# Mutating a minibinder against a bacterial ABC transporter ATPase

The target, a bacterial ABC transporter ATPase: MLEIKDVSYKVDNRTILSDINLTINKGDTIAIIGPSGSGKSTLFRLISNLISPTQGALYYQQQNYEQINPESLRMDVSYLLQQSDLFETTIADNLAFSAQVRDEHFDKKRAKQLLKAVGLDHYKLDAKVQRLSGGERQRITIARQLMYLPKVLLLDEATSALDTQNRNRVEELIFSLAKQGVAILWITHSKDQSLRRFNKRLHLVDGHIEKEEVLR

The starting minibinder: MPRGLSEKTRKKIIKQLEKRAKELEKWLEERAPKGDIEDDPEAVEKFARYFQVKDLYNLAVKRR

Predicted structure:
């Protein structure tokens, strides 16, 4: 599905990532762990095509990233942003936006299923977002991004603002997407008990993949 | 049967996206002008959000 071949990334004279090789297959669940400054966030920015490699190449479905429209790629290889970012309208307007920009019908049934998955099925779709708490707005932001499933989903725990109970709810949703064939890459803490749920662990140290553990 | 959003709502959202993109761009130019943000979670989030906002804006103005 997605292949990273001999990738390095440098800023000025400073090497951030060196000789990265990785293959991401359909339905993979990959935990990415390592100390601060090991290159985890930079790897995600490369995979999501927010930055370009200094050396090497990334391939999506056997096409070089340089030959792919970046907006189209990022619809398939999606960085899940968990901070609140809602339009000042209704829940429906936010959830319908991706259908609108694609000139498609709004799938209200899917919207209600996602609201249930994030614990907000007690709200009507015409509810104003101004009435939602910060945690509720964050969960609507997540639901909006999942109205159309990507092929690869990137999550970074360091940018999460969810409380423990809602984080567990979102984790269950995300792993359910893996069962549907979505590849999940998740920057997580090395001591997190949820690491057993991933079928791979990647250990990044000083810009290198030090270890790749297959867990099944 | 509506296709999600009224034209008035769509235009309002486009304006919100444009304003947000400009705000994020200014924040990033001030906070992370060299682009080395590996150890700055806020900057990493803002950087990714900037591209998401730009992508949504571009899709919305293309009428497709």
């Amino acid at each position: 599905m997605l292949e990273i071949k001999d990738v390095s990334y440098k800023v000025d004279n400073r090497t951030i990532l060196s000789d990265i090789n990785l293959t991401i297959n359909k339905g993979d669940t990959i935990a990415i762990i390592g100390p601060s400054g090991s290159g985890k966030s930079t790897l995600f920015r490369l995979i999501s095509n927010l930055i370009s490699p200094t050396q090497g190449a990334l391939y999506y479905q056997q096409q070089n990233y340089e030959q792919i429209n970046p907006e189209s790629l990022r619809m398939d290889v999606s960085y899940l942003l968990q901070q609140s970012d809602l339009f000042e309208t209704t829940i429906a307007d936010n959830l319908a936006f991706s259908a609108q920009v694609r000139d498609e019908h709004f799938d209200k049934k899917r919207a209600k299923q996602l609201l249930k998955a994030v614990g907000l099925d007690h709200y009507k779709l015409d509810a104003k977002v101004q009435r939602l708490s910060g945690g509720e707005r964050q969960r609507i932001t997540i639901a909006r991004q999942l109205m159309y499933l990507p092929k690869v989903l990137l999550l970074d725990e360091a940018t999460s603002a969810l409380d423990t109970q809602n984080r567990n709810r979102v984790e269950e949703l995300i792993f359910s997407l893996a069962k549907q064939g979505v590849a999940i890459l998740w920057i997580t803490h090395s001591k997190d008990q949820s690491l057993r749920r991933f079928n791979k662990r990647l250990h990044l140290v000083d810009g290198h993949i030090e270890k790749e553990e297959v867990l099944r | 049967m509506p296709r999600g959003l009224s034209e008035k709502t769509r235009k309002k959202i486009i304006k919100q996206l444009e304003k947000r993109a400009k705000e994020l761009e200014k924040w990033l130019e001030e906070r992370a002008p060299k682009g080395d943000i590996e150890d700055d979670p806020e900057a990493v989030e803002k950087f990714a959000r900037y591209f998401q906002v730009k992508d949504l804006y571009n899709l919305a103005v293309k009428r497709r």

The binder is two helices joined by a loop. Its first helix lies against target Phe87 and Phe97, while its second runs from target Arg45 and Leu50, past Tyr79 and Leu81, to Glu71 and Val101. The connecting loop reaches toward target Arg14 and Gly37, and the N-terminal tail sits near target Gln100.

All structures and binding effects here are computational predictions, not measurements. Each trial mutates the best binder so far, the parent sequence, and is compared with it.

## Trial 1: leucine in place of Gly4

This mutation is predicted to be affinity-neutral. Gly4, in the tail, only grazes the target, whereas leucine rests against target Asp103, Glu104 and His105 and makes a backbone hydrogen bond to Asp103. Neighbouring Leu5, however, leaves target Asp93 and Phe97, so the tail seems to trade one foothold for another. The parent sequence stays.

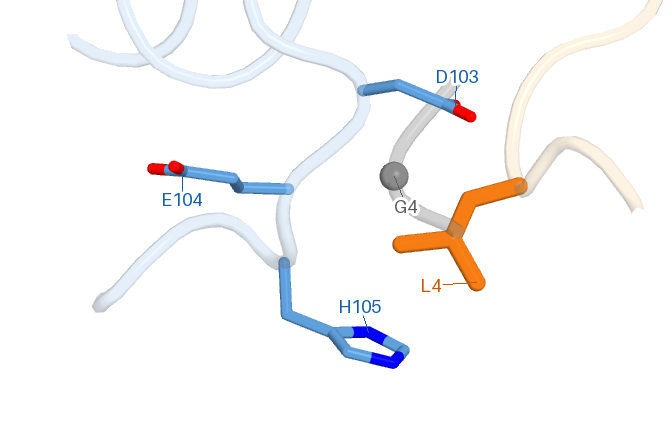
Leucine in place of Gly4 by target Asp103, Glu104 and His105, with the old binder overlaid on the new pose, the old residue gray, the new orange and target residues blue. Only one of the repeated predictions is pictured each time, with dashes for its possible hydrogen bonds; some don't hold up in repeat predictions, and the text doesn't count them.

## Trial 2: valine in place of Arg49

The Val49 variant's predicted grip is no tighter or looser than before. From the second helix, Arg49 lies along target Leu81, hydrogen-bonds to the Gln83 backbone and forms a salt bridge with Asp85. Valine keeps only a contact with Gln83. Perhaps those polar bonds barely repay the cost of shedding water. Arginine is retained.

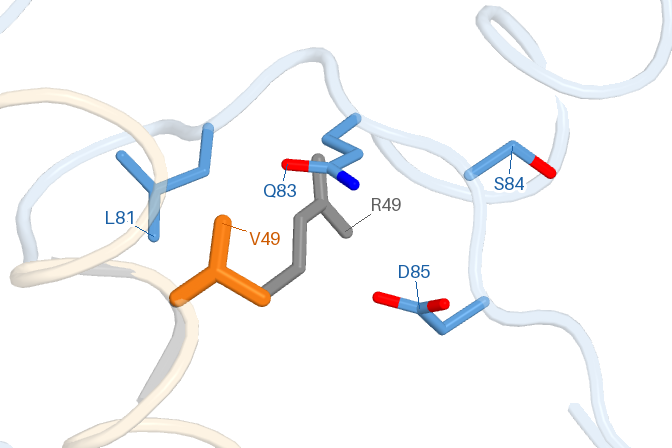
Valine in place of Arg49, with target Leu81, Gln83, Ser84 and Asp85.

## Trial 3: serine in place of Pro41, tryptophan in place of Asn58

Against the parent sequence, this variant's modelled hold is neither firmer nor looser. Proline and serine alike only brush target Thr159 from the start of the second helix. Farther along, tryptophan replaces Asn58's hydrogen bond to target Glu71 with packing against the same residue, possibly an even exchange. Neither mutation is kept.

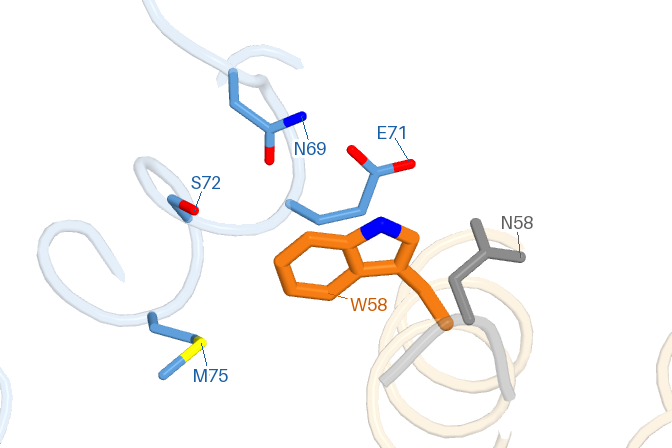
Tryptophan in place of Asn58, with target Asn69, Glu71, Ser72 and Met75.

## Trial 4: isoleucine in place of Leu17, serine in place of Ala48

With these two mutations, the predicted association deteriorates, and both are dropped. Isoleucine in the first helix still meets target Phe87 and Phe97, as leucine does. In the second helix, Ala48 sits against target Tyr79 and Leu81, and serine loses the tyrosine. That is the more visible loss, but this trial cannot separate the two.

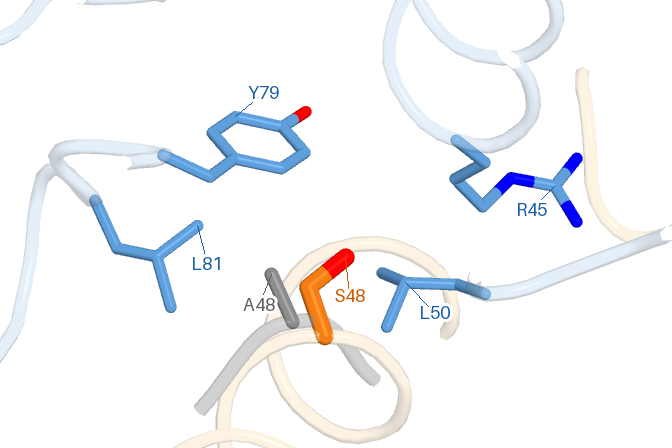
Serine in place of Ala48 in the double mutant, with target Arg45, Leu50, Tyr79 and Leu81.

## Trial 5: serine in place of Ala48

On its own, Ser48 is predicted to be affinity-reducing. Contact with target Tyr79 again disappears, and binder Gln52 loses its hydrogen bond to target Gln145. A hydroxyl is probably a poor substitute for a plain methyl on this hydrophobic patch, and serine also favors a helix less. Alanine stays.

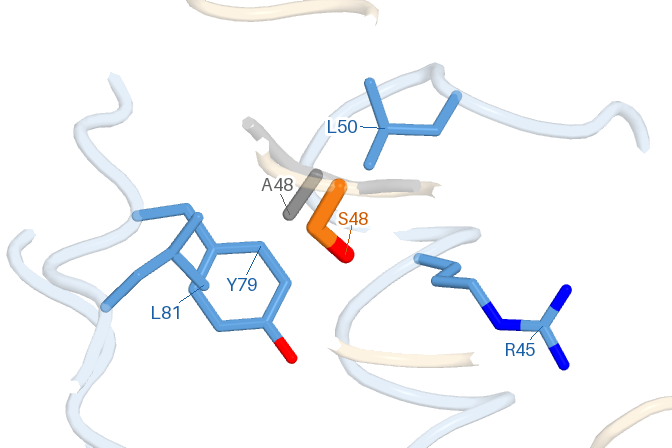
Serine alone in place of Ala48, with target Arg45, Leu50, Tyr79 and Leu81.

## Trial 6: proline in place of Leu5, arginine in place of Ile37

This variant's computed grip is looser than before. Leu5 spans target Asp93, Phe97 and Gln100, but proline reaches only Gln100. In the connecting loop, Ile37 leans on target Arg45, which the new arginine scarcely touches, perhaps because like charges repel. Either loss could be responsible, and neither mutation is kept.

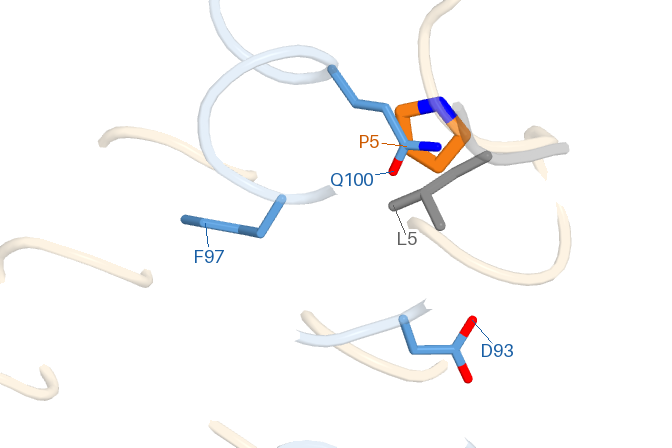
Proline in place of Leu5, with target Asp93, Phe97 and Gln100.

## Trial 7: arginine in place of Asp36, methionine in place of Lys54

Judged against the parent sequence, the predicted hold is looser, so the pair is discarded. Asp36, in the loop, forms a salt bridge with target Arg14. Arginine touches target Val11 but puts positive charge beside Arg14. Position 54 has no steady target contact as either residue, making the charge reversal the likelier cause, though it is not isolated.

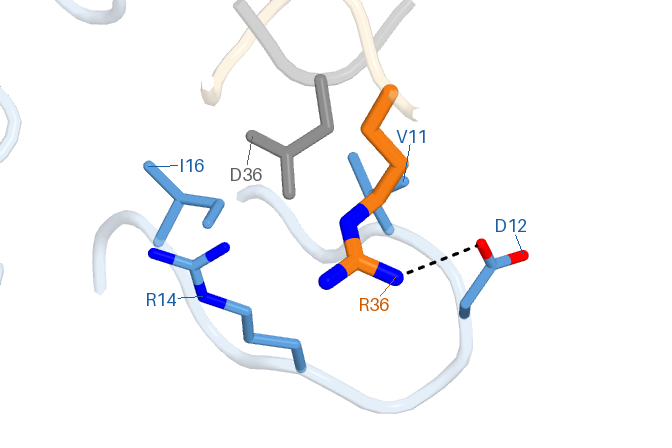
Arginine in place of Asp36, with target Val11, Asp12, Arg14 and Ile16.

## Trial 8: arginine in place of Thr9, tyrosine in place of Pro41

With Arg9 and Tyr41, the modelled association seems to hold. Position 9, in the first helix, switches from target Asp93 to Gln100, and tyrosine settles against target Ala158, which proline only skims. Binder Leu5 meanwhile loses target Asp93 and Phe97, which may offset any gain. The parent sequence stays.

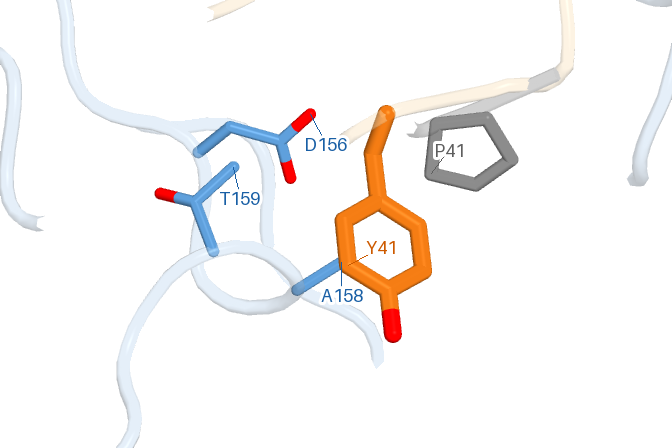
Tyrosine in place of Pro41, with target Asp156, Ala158 and Thr159.

## Trial 9: threonine in place of Asp39

This mutation is predicted to be affinity-reducing. Asp39 hydrogen-bonds to the backbone of target Gly37, while threonine loses that bond and only grazes target Arg14. Binder Ile37 and Glu38 lose contacts too, suggesting that the carboxylate helps seat the whole loop. Aspartate is retained.

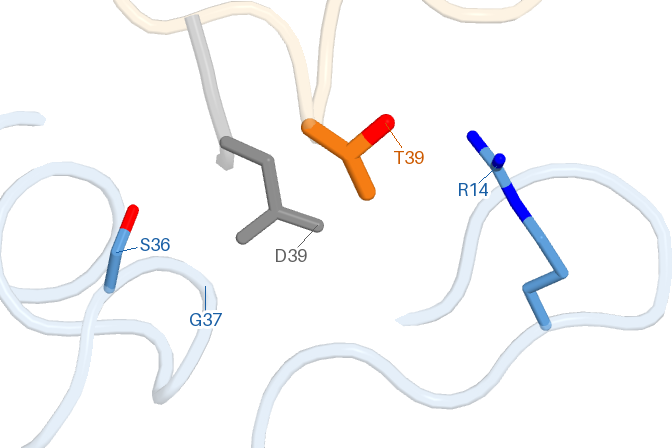
Threonine in place of Asp39, with target Arg14, Ser36 and Gly37.

## Trial 10: valine in place of Arg20, glycine in place of Gln52

The variant's predicted grip is looser than before. Valine, in the first helix, gives up Arg20's salt bridge with target Asp85. Glycine gives up Gln52's packing on target Leu81 and its hydrogen bond to Gln145, and may also destabilize the second helix. The blame cannot be divided, and both are dropped.

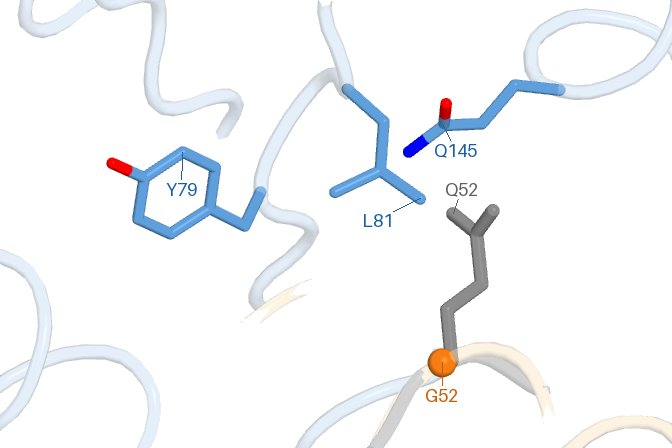
Glycine in place of Gln52, with target Tyr79, Leu81 and Gln145.

## Trial 11: methionine in place of Arg20, methionine in place of Leu56

Compared with the parent sequence, this variant's computed hold is firmer. Met20 lies against target Asp85 without arginine's salt bridge, so that charge pair is evidently dispensable here. In the second helix, Leu56 contacts target Phe97, and methionine extends to Phe87 and Arg144 as well. A longer, flexible side chain plausibly fits this aromatic patch better, although neither mutation is tested alone. Both enter the parent sequence.

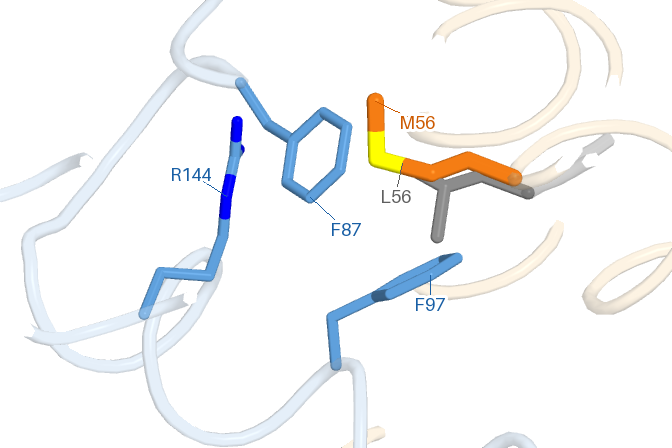
Methionine in place of Leu56, with target Phe87, Phe97 and Arg144.

## Trial 12: serine in place of Arg63

With Ser63, the predicted association improves. Arg63, in the C-terminal tail, has no steady partner, whereas serine tucks against target Gln100 and hydrogen-bonds to it. Binder Leu5 also regains target Phe97. A short polar side chain may settle here more readily than a long, mobile one. Serine joins the two methionines in the parent sequence.

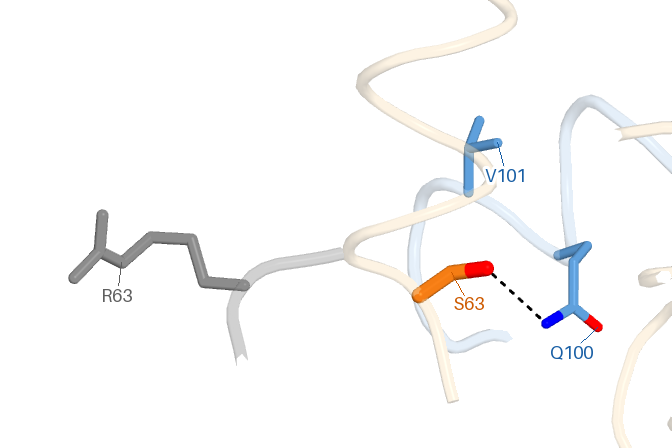
Serine in place of Arg63, with target Gln100 and Val101 and the old binder overlaid on the new pose.

## Trial 13: tryptophan in place of Ile13

This mutation is predicted to be affinity-reducing. Ile13, in the first helix, sits on target Phe87 and Phe97. Tryptophan keeps both and adds Gln100 and Val101, but binder Leu5 loses target Asp93, Ala96 and Phe97. The large ring seems to gain its surface by crowding out a neighbour. Isoleucine stays.

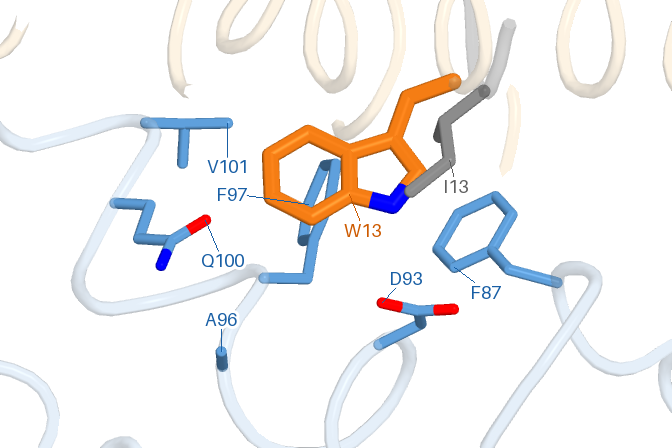
Tryptophan in place of Ile13, with target Phe87, Asp93, Ala96, Phe97, Gln100 and Val101.

## Trial 14: serine in place of Met1, tyrosine in place of Leu5

This variant's modelled grip is no tighter or looser than before. Met1 only brushes target His105, and serine makes no steady contact. Tyrosine preserves Leu5's contacts and adds hydrogen bonds to the backbone of target Asp93 and Phe97. Binder Ser63 lets go of target Gln100, however, which may cancel the benefit. Neither mutation is kept.

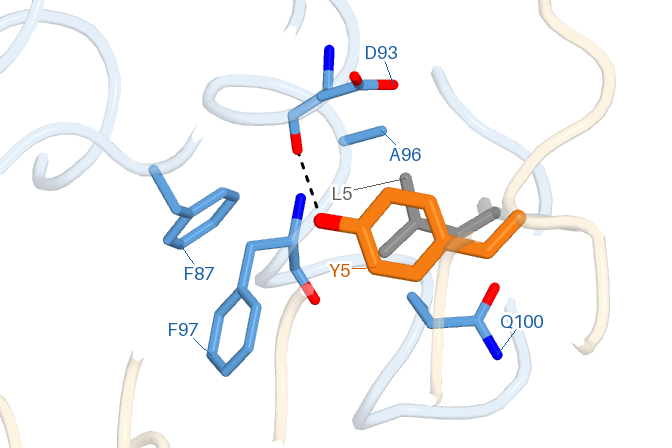
Tyrosine in place of Leu5, with target Phe87, Asp93, Ala96, Phe97 and Gln100.

## Trial 15: leucine in place of Val44, glutamate in place of Gln52

Against the parent sequence, the predicted hold is neither firmer nor looser. Leucine, early in the second helix, meets target Arg45 as valine does. Gln52, in this parent, hydrogen-bonds to the backbone of target Tyr79. Glutamate bonds to target Ser84 instead and still covers Leu81, but brings its charge near Asp85. These effects may balance, and the parent sequence stays.

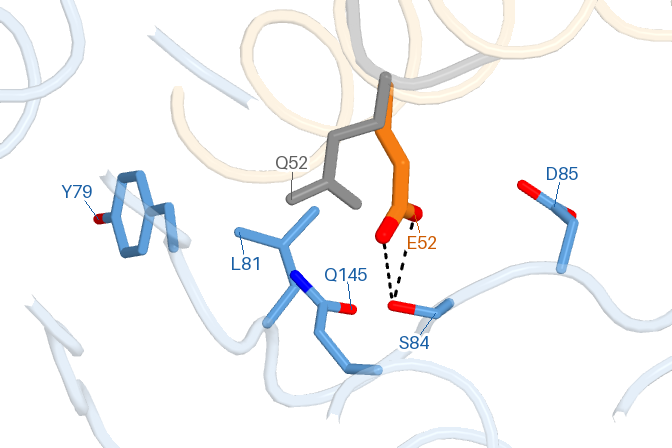
Glutamate in place of Gln52, with target Tyr79, Leu81, Ser84, Asp85 and Gln145.

## Trial 16: glutamate in place of Arg3

With Glu3, the computed association deteriorates. In the parent sequence, Arg3 forms a salt bridge with target Asp103; glutamate loses it and only skims target His105. With target Glu104 also nearby, this acidic loop probably disfavors another negative charge. Arginine is retained.

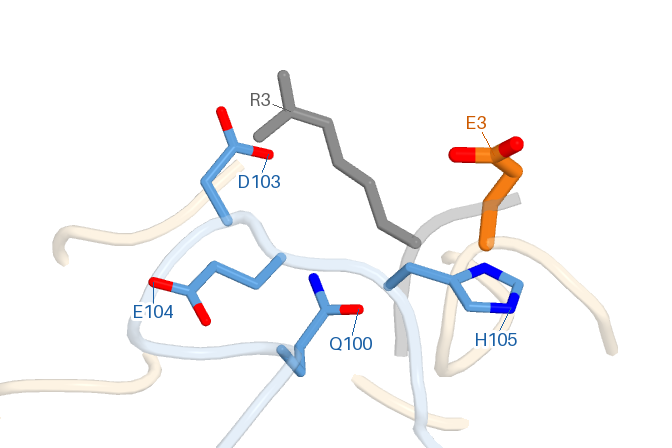
Glutamate in place of Arg3, with target Gln100, Asp103, Glu104 and His105.

## Trial 17: threonine in place of Ile37, asparagine in place of Arg49

The pair is predicted to be affinity-reducing and is dropped. Threonine swaps Ile37's packing on target Arg45 for a hydrogen bond, and binder Asp39 loses the salt bridge it makes with target Arg14 in this parent. Asparagine gives up target Asp85 and bonds to Ser84. Since valine is tolerated at position 49 in an earlier parent, suspicion leans toward position 37, though neither mutation is isolated.

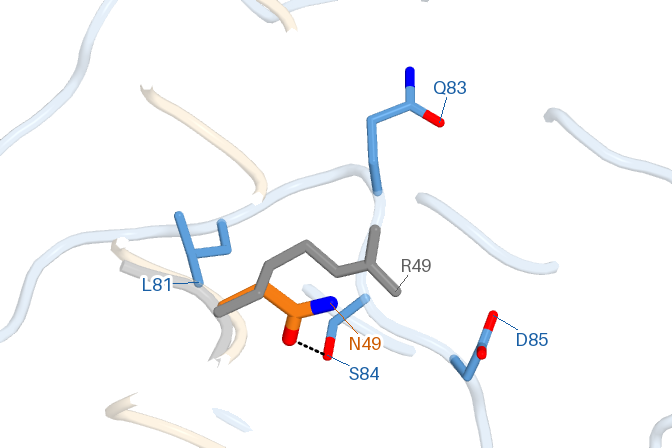
Asparagine in place of Arg49, with target Leu81, Gln83, Ser84 and Asp85.

## Trial 18: serine in place of Ala48, proline in place of Gln52

This variant's predicted grip is far looser than before. Ala48 and Gln52 both engage target Tyr79 and Leu81, but the mutant cannot be placed reliably, so its contacts are unknown. Serine is already unfavorable alone, and proline, lacking a backbone amide hydrogen, probably disrupts the second helix. Both are discarded.

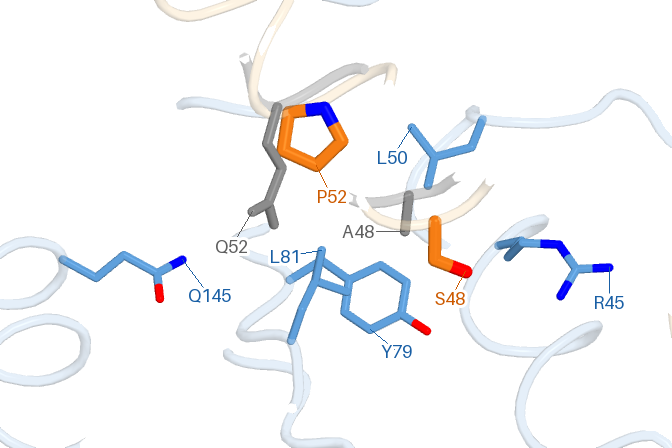
Serine in place of Ala48 and proline in place of Gln52, with target Arg45, Leu50, Tyr79, Leu81 and Gln145.

## The final design

The best design comes from trial 12, with methionine in place of both Arg20 and Leu56 and serine in place of Arg63. It is predicted to bind better than the starting design, and its interface is modelled with confidence.

Final sequence: MPRGLSEKTRKKIIKQLEKMAKELEKWLEERAPKGDIEDDPEAVEKFARYFQVKDMYNLAVKSR

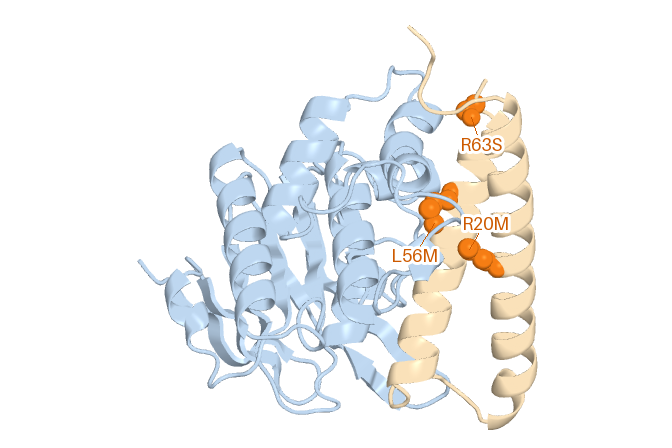
The whole final complex, with the target pale blue, the binder pale orange and the side chains that differ from the start as orange spheres.

## What this target wants from a binder

The predictions favor fitted hydrophobic packing on target Phe87 and Phe97, supplied by binder Leu5, Ile13, Leu17, Met56 and Ala60. Methionine at 56 is favored together with methionine at 20, and there seems to be no room for tryptophan at 13. Against target Tyr79 and Leu81, the models prefer a small nonpolar residue at binder position 48 and appear to accept glutamine or glutamate at 52. Binder Phe47 and Phe51 cover target Leu50, though neither is varied.

Around the edges, the predictions favor binder Arg3 facing target Asp103, a short polar Ser63 at target Gln100, and a loop with Asp36 and Asp39 near target Arg14 and Ile37 against target Arg45. Salt bridges to target Asp85 appear individually expendable.

The changes to avoid, by these predictions, are serine at 48, threonine at 39, negative charge at 3 and bulk that displaces a neighbour. Positive charge in the connecting loop and glycine or proline at 52 also look unfavorable, although they appear only in double mutants.